Mutations in a nanobody against a Streptomyces SH3b domain-containing protein

Target, an SH3b domain-containing protein from Streptomyces: MLRTLRRLSALTLIPAALALPLAGTATATSTPPSGIGTGYPLSNYVGTPHPLLDVGTTCTRVTDTRSAKNSEDSGRVITLYLDPRCETPVAIIPPGDGWAWIAEVGAMSYTTSAA

Starting nanobody, numbered sequentially along the chain: QVQLVESGGGLVQAGGSLRLSCAVSGRTISNFNMGWFRQAPGKEREFVAGINLLIDLTYVADSAKGRFTISRDNAKNSVYLQMDSLKPEDTALYYCAAKEITVEQSSDGGGKNEYWGQGTQVTVSS

Backbone model:
């Protein structure tokens, strides 16, 4: 007969985590992705504005966009397309510029690229 | 350098017609997005009609639909605005504008890819 001694599991938690400082939280130096430009549902920058995001080469659908502006400090070129697959460019908007008219049916897609 | 010269403005009675011309010098127009704008006293400048000459696509603002037609003449390096059924509300200074479609050609400092004419007056009397 083997003698099994009972006990002990004492959970001694030693909370000695050396947490690194949150110095990496200074990523606020990057421009937020929420908008580098503005689309408008009517020509001449009229109607309820909506943001245009820095989407890169990913072909991105858009609605209600018949005029558009690109922020002066965006660092990006906005290209608007007549079709939903980024095949027919109708406006190329460098930083600080705008297009007061794009198409009667509106732009259907866009991309962004380096300025 | 690229210059835009408007002509064809004048005084006309309501219901009449005018044809505006925009002659472009310095560059062929084949790679421009061109348009007509107007500004009445005390109002903001507004888009009237445009043509993308690269893909041959025309646009007309709602206020001008069915009355105004934009067209091109490559031989004269010009675009035209045919204005029919004119109303007193059409009274304005009419500007021709051109915007180069390819940004690379105009990115050589100063960002010069947009050109404006001096304007031509259209006055519609009742």
């Amino acid at each position: 007969m083997l003698r099994t001694l009972r006990r002990l599991s004492a959970l001694t938690l030693i909370p000695a985590a050396l947490a690194l400082p949150l110095a990496g939280t200074a990523t606020a130096t990057s421009t937020p992705p929420s908008g580098i430009g503005t689309g408008y549902p009517l020509s001449n920058y009229v109607g309820t504005p909506h943001p245009l995001l820095d989407v890169g080469t990913t072909c991105t659908r858009v609605t209600d966009t018949r005029s558009a502006k690109n922020s002066e400090d965006s660092g990006r070129v906005i290209t608007l397309y007549l079709d939903p697959r980024c095949e027919t460019p109708v406006a190329i908007i460098p930083p600080g510029d705008g297009w007061a008219w794009i198409a009667e049916v509106g732009a259907m897609s866009y991309t962004t690229s380096a300025a | 350098q690229v210059q835009l010269v408007e002509s064809g403005g004048g005084l006309v009675q309501a219901g009449g017609s005018l044809r505006l011309s925009c002659a472009v010098s310095g560059r062929t127009i084949s790679n421009f997005n061109m348009g007509w704008f107007r500004q009445a006293p005390g109002k903001e400048r507004e888009f009237v009609a445009g043509i993308n000459l690269l893909i041959d696509l025309t646009y007309v603002a709602d206020s001008a639909k069915g009355r105004f037609t934009i067209s091109r003449d490559n031989a004269k390096n010009s675009v035209y605005l045919q204005m029919d059924s004119l109303k007193p509300e059409d009274t304005a200074l009419y500007y021709c504008a051109a915007k180069e479609i390819t940004v690379e050609q105009s990115s050589d400092g100063g960002g010069k890819n947009e050109y404006w004419g001096q304007g031509t007056q259209v006055t519609v009397s009742s």

All structures and binding changes described here were computer predictions, not laboratory measurements.

1. The mutations L57->T + S106->I + N113->S, the first in CDR2 and the others in CDR3, were predicted to diminish binding. Neither the starting nanobody nor this variant settled into a reliable position on the target, so contacts could not explain the difference. The starting design remained the parent sequence.

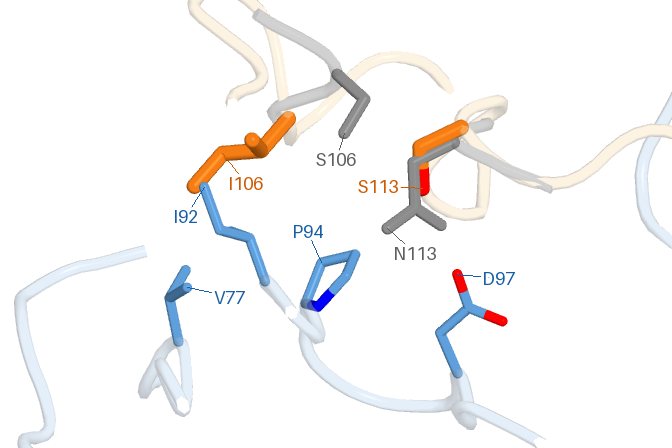
S106->I + N113->S near target I92, P94 and D97, with the old binder laid onto the new pose, old side chains in gray, new ones in orange and target residues in blue. Here and below, any dashes link polar atoms that lie close in one sampled model; some don't hold up in repeat predictions, and the text doesn't count them.

2. L54->M + V103->A came out ahead in the prediction and became the parent sequence. The binder now had a defined pose, with M54 in CDR2 grazing target P89 and A103 in CDR3 resting against target V77. A flexible methionine and a smaller alanine may have fitted these nonpolar surfaces more easily, although their contributions were not separated.

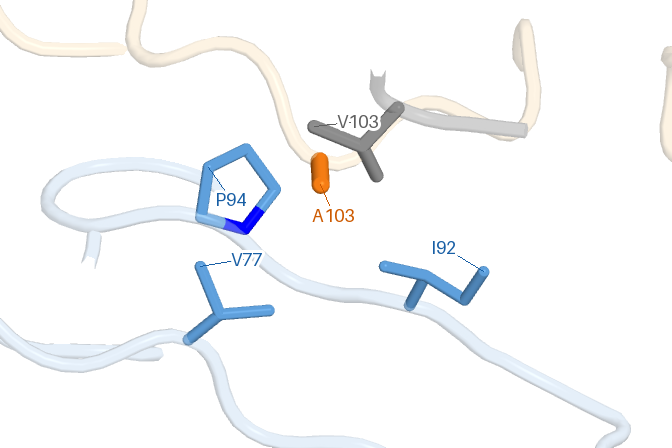
V103->A with target V77, I92 and P94.

3. E104->D, in the binder's CDR3, was predicted to diminish binding. The glutamate had only brushed target P94, yet shortening it by one methylene, with the charge unchanged, left the pose uncertain. So light a contact did not explain the loss, and the glutamate stayed.

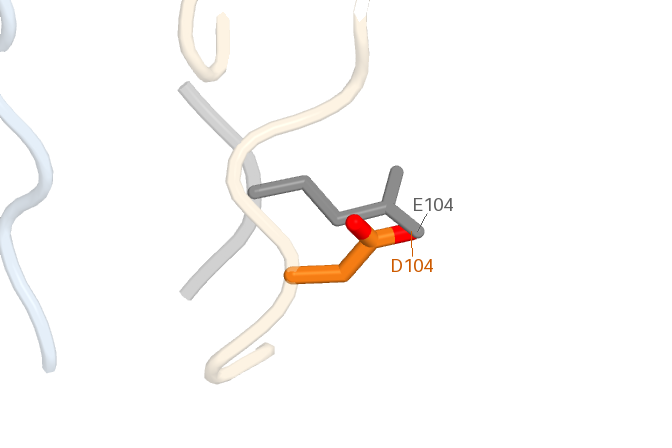
The binder's E104->D, with no target residue close enough to be drawn.

4. N33->Q + Y59->I + A97->V came out behind in the prediction. In the parent sequence, all three positions had touched target W101. N33 in CDR1 also lay against target W99 and hydrogen-bonded to the W101 backbone, while Y59 in CDR2 stretched along target W101 to E104. The variant had no dependable pose, perhaps because the larger residues at 33 and 97 crowded the tryptophan.

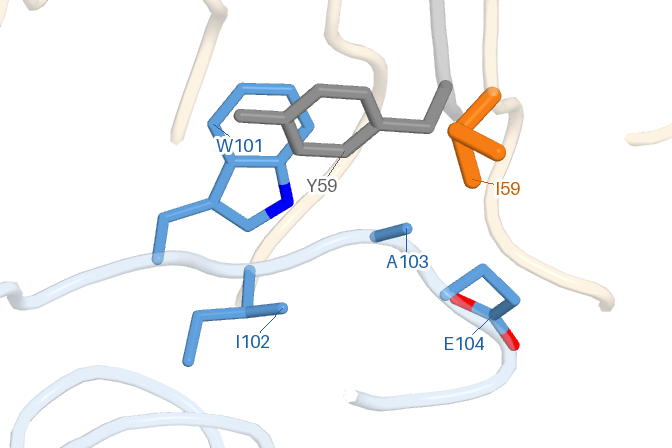
Y59->I beside target W101, I102, A103 and E104.

5. Y59->S left predicted binding essentially unchanged and was not adopted. The tyrosine's packing along target W101 to A103 and its hydrogen bond to the I102 backbone disappeared, as did the contact of binder I101 with target I92. Serine still touched target E104 and hydrogen-bonded to its backbone, which may have compensated. The ring thus appeared dispensable despite its broad footprint.

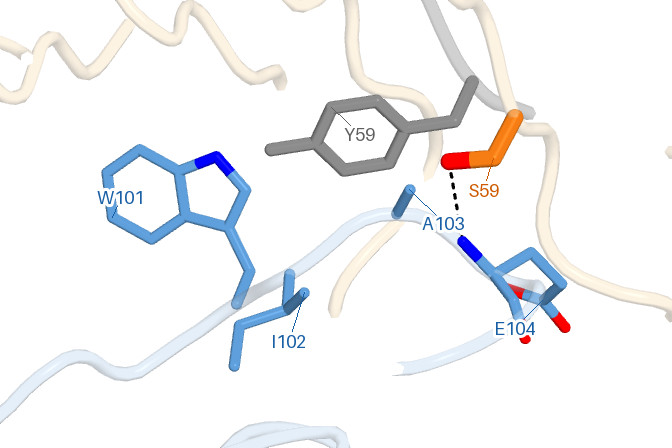
Y59->S with the target segment from W101 to E104.

6. With N33->Y + G111->N, predicted binding fell sharply and no reliable pose remained. The compact amide of N33 had fitted against target W99 and W101 while hydrogen-bonding to the backbone, an arrangement a bulky tyrosine would be unlikely to reproduce. G111 in CDR3 had skimmed target D97, and losing its flexibility may also have hurt.

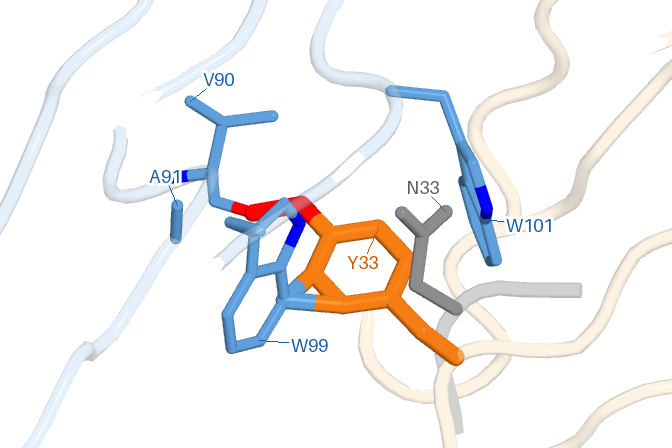
N33->Y near target V90, A91, W99 and W101.

7. G35->T + G110->A came out far behind the parent sequence in the prediction. Binder G35 in CDR1 had lightly touched target W101, and G110 in CDR3 had done the same with target G96. The variant could not be placed with confidence. Glycine permits close approach and unusual backbone angles, and either property might have mattered here.

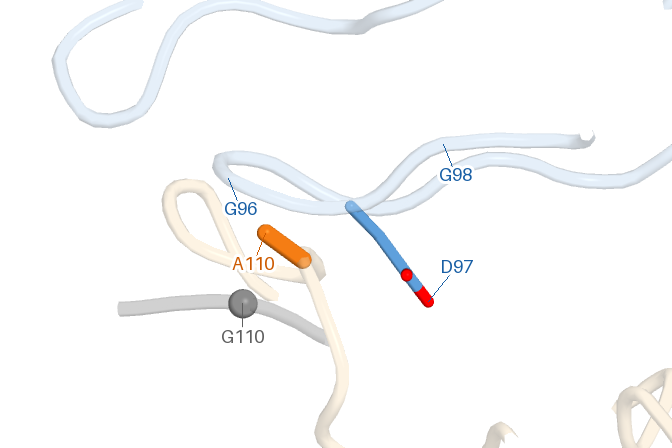
G110->A near target G96, D97 and G98, with the variant laid onto the earlier design's pose.

8. The single CDR3 mutation Q105->V was predicted to diminish binding. Glutamine had lain against target P95, whereas the valine variant lacked a well-defined pose. A nonpolar side chain would ordinarily be a reasonable partner for a proline ring, so the contacts offered no clear reason for the decline.

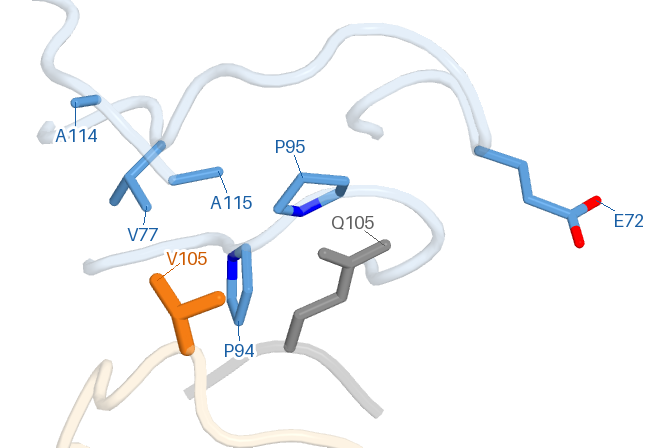
Q105->V with nearby target residues, including V77, P94 and P95.

9. Y59->N + D108->N + G110->D also came out behind in the prediction, with an unresolved pose. The mutations removed the binder's tyrosine from the target's W101 to E104 segment, neutralized a CDR3 aspartate that had no persistent contact, and put a negative charge where G110 had approached target G96. Repulsion from the adjacent target D97 was a plausible but untested cause.

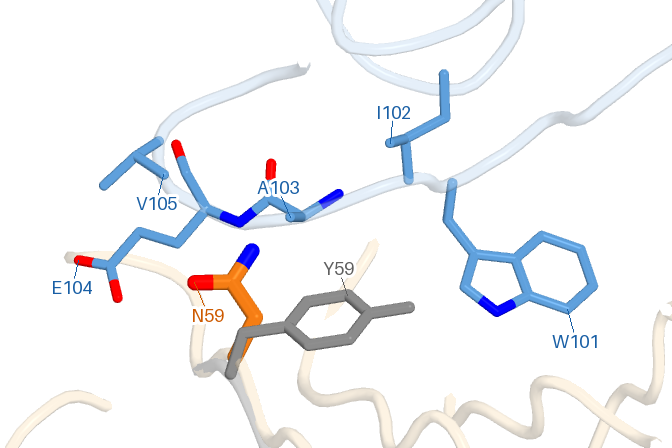
Y59->N along target W101 to V105, with the variant laid onto the earlier design's pose.

10. Q105->A made no appreciable difference to predicted binding, and the parent sequence was kept. Alanine gave up the contact with target P95, and the backbone hydrogen bond between binder M34 and target W101 was also lost. The glutamine's packing therefore seemed inessential, and its removal alone could not account for the valine result in round 8.

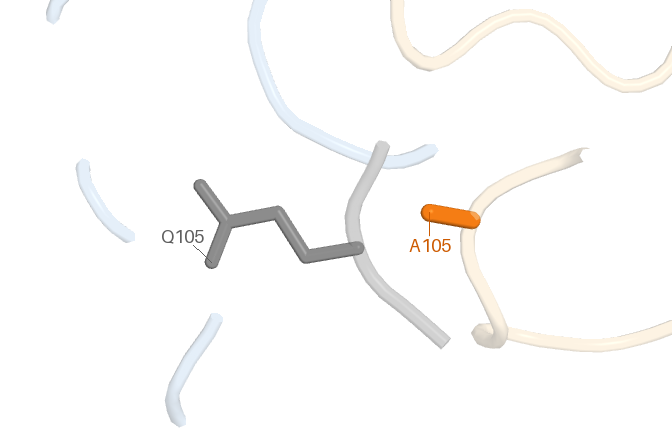
Q105->A, with the old binder laid onto the new pose and no target residue close enough to be drawn.

11. A large drop in predicted binding followed I55->Q + L57->W. These CDR2 residues had rested against target T88 and L82, respectively, and the variant had no stable placement. One mutation made a hydrophobic contact polar and the other introduced a much larger ring, so either could have spoiled a fit suited to medium aliphatic side chains.

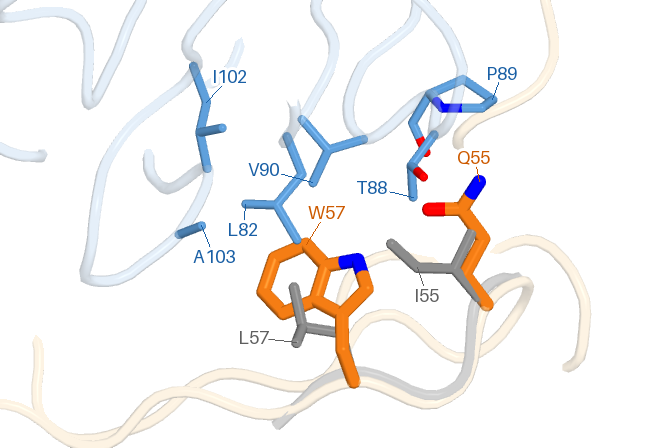
I55->Q + L57->W near target L82, T88, P89 and V90, with the variant laid onto the earlier design's pose.

12. G35->Y + T102->F was predicted to diminish binding severely, and the pose became uncertain. Binder G35 had just reached target W101, while T102 in CDR3 had grazed target I92 and P94. Light contacts need not mean spare room for aromatic rings. Together with round 7, this suggested tight space at position 35, although neither round isolated it.

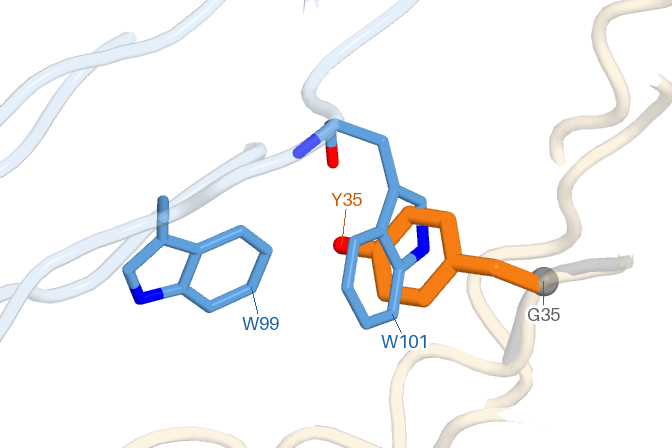
G35->Y beside target W99 and W101, with the variant laid onto the earlier design's pose.

13. N33->P + T102->I fell far behind in the prediction and yielded no trustworthy pose. Proline has neither a side-chain amide nor a backbone NH, so it probably could not preserve the hydrogen bond from N33 to target W101. Isoleucine meanwhile removed the binder's T102 hydroxyl and added bulk near target I92 and P94. Either mutation could have been responsible.

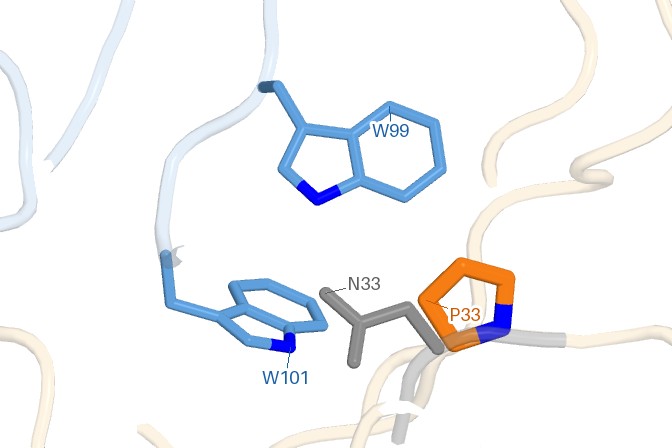
N33->P with target W99 and W101.

14. For N52->W + K99->Y + E104->Y, the prediction was a steep loss of binding. K99 in CDR3 had formed a salt bridge with target D97, hydrogen-bonded to the G98 backbone and lain against target W99 and W101. Tyrosine could not supply its positive charge, a likely contributor to the loss of a defined pose. The other mutations added large rings where binder N52 and E104 had brushed target V90 and P94.

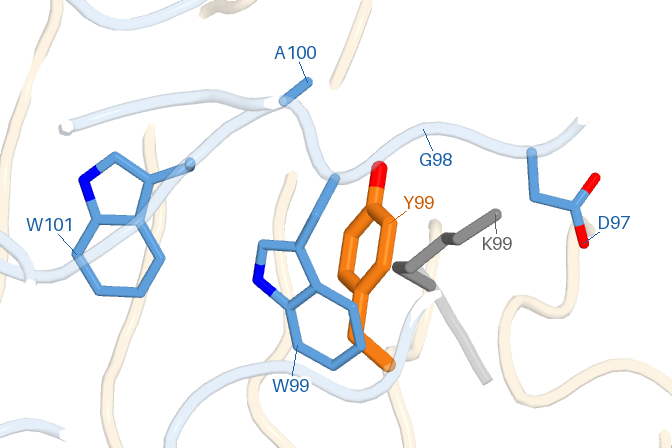
K99->Y with target D97, G98, W99 and W101.

15. T58->S was predicted to boost binding, and the variant became the parent sequence. Neither residue at this CDR2 position made a lasting contact with the target. Removing the methyl group may have let the neighboring binder residues adjust, but the contacts did not explain the gain.

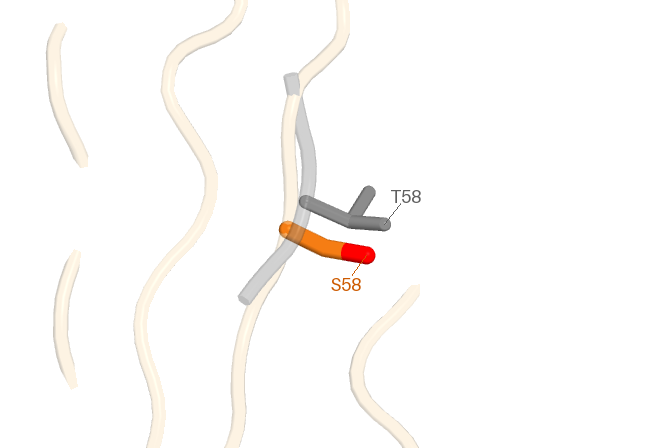
T58->S, with no target residue close enough to be drawn.

16. The CDR3 mutations I101->V + Q105->V + N113->Y came out far behind in the prediction. Binder I101 had packed against target I92 and W99, and N113 had lightly touched target P94 and D97, but neither replacement held a contact. Position 105, by then lying on target P94, moved to I92 as the binder took a different pose. The shorter valine at 101 may have loosened a useful hydrophobic contact.

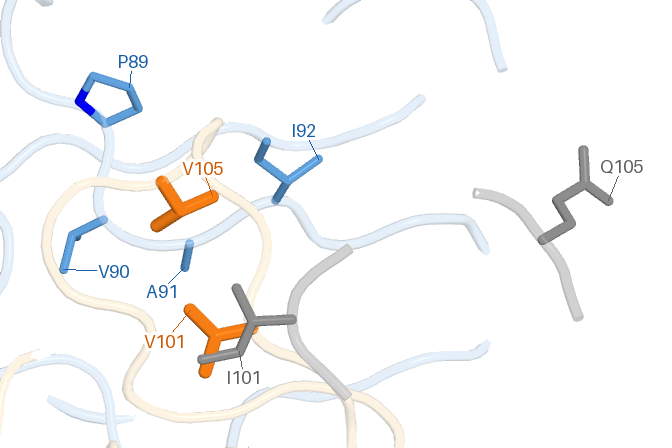
I101->V + Q105->V near target P89, V90, A91 and I92, with the old binder laid onto the new pose.

17. L53->A + Q105->I + S106->I was predicted to boost binding greatly and was carried forward. Position 53 in CDR2 had no persistent contact before or after, and I105 touched target P94 more lightly than glutamine had. I106, however, lay against target P94 and D97, where serine had held no contact. The pose shifted, and binder N33 and M34 lost their hydrogen bonds to target W101. In exchange, the binder's I51 backbone bonded to W101, N52 bonded to the target I102 backbone, and M54 settled firmly on target P89. The added nonpolar packing plausibly helped, but no mutation was isolated, and S106->I had also been part of the unfavorable combination in round 1.

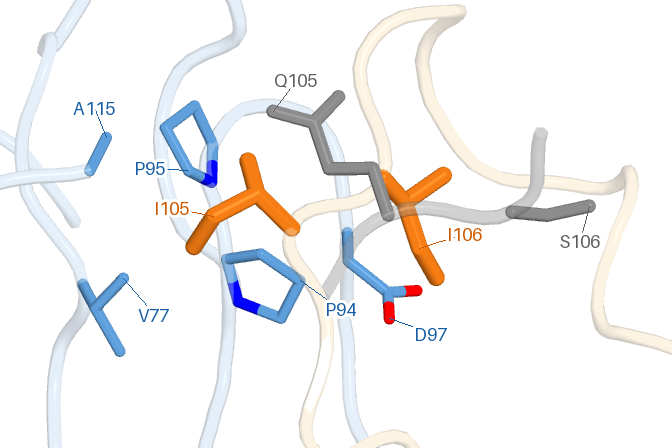
Q105->I + S106->I with target V77, P94, P95 and D97.

The round 17 variant was the best overall and came out far ahead of the start in the prediction, with a confidently modelled interface. It carried L53->A + L54->M + T58->S + V103->A + Q105->I + S106->I.

Final sequence: QVQLVESGGGLVQAGGSLRLSCAVSGRTISNFNMGWFRQAPGKEREFVAGINAMIDLSYVADSAKGRFTISRDNAKNSVYLQMDSLKPEDTALYYCAAKEITAEIISDGGGKNEYWGQGTQVTVSS

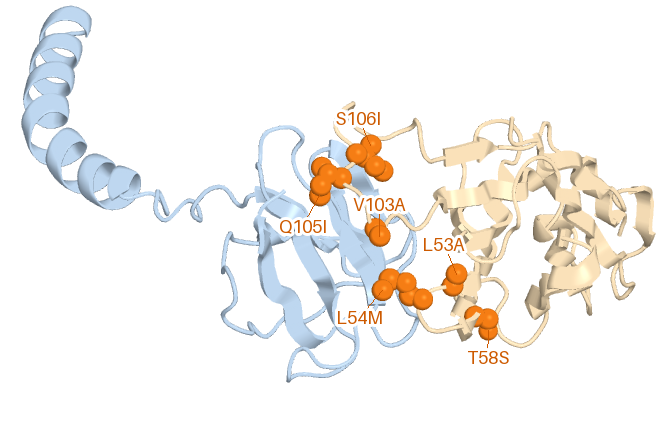
The final complex, with the target in pale blue, the binder in pale orange and side chains that differ from the start as orange spheres.

The predictions favored a binder that enclosed the target's tryptophans W99 and W101, using a compact N33, a hydrophobic I101 and the aromatic framework residues F37 and F47. They favored a flexible nonpolar M54 across target P89 to I92 and W99, with aliphatic I55 on V90 and I106 on P94. Polar groups completed the fit. Binder K99 formed a salt bridge with target D97, N113 hydrogen-bonded to the same aspartate, and K65 paired with target E104. Hydrogen bonds involving backbone atoms joined binder I51 and N52 to target V90, W101 and I102, and binder R45 and V60 to target N44 and E104. Y59 covered a wide surface, although serine had served about as well in an earlier pose.

The predictions disfavored shortening binder E104 to aspartate or placing valine at 105, and preferred serine to threonine at 58, all for reasons the contacts left unclear. They also disfavored combinations that replaced N33, G35 or G110, removed the charge of K99, shortened I101, or put large rings at 52, 57 or 102. Because those mutations came in groups, they marked positions to treat cautiously rather than individual requirements.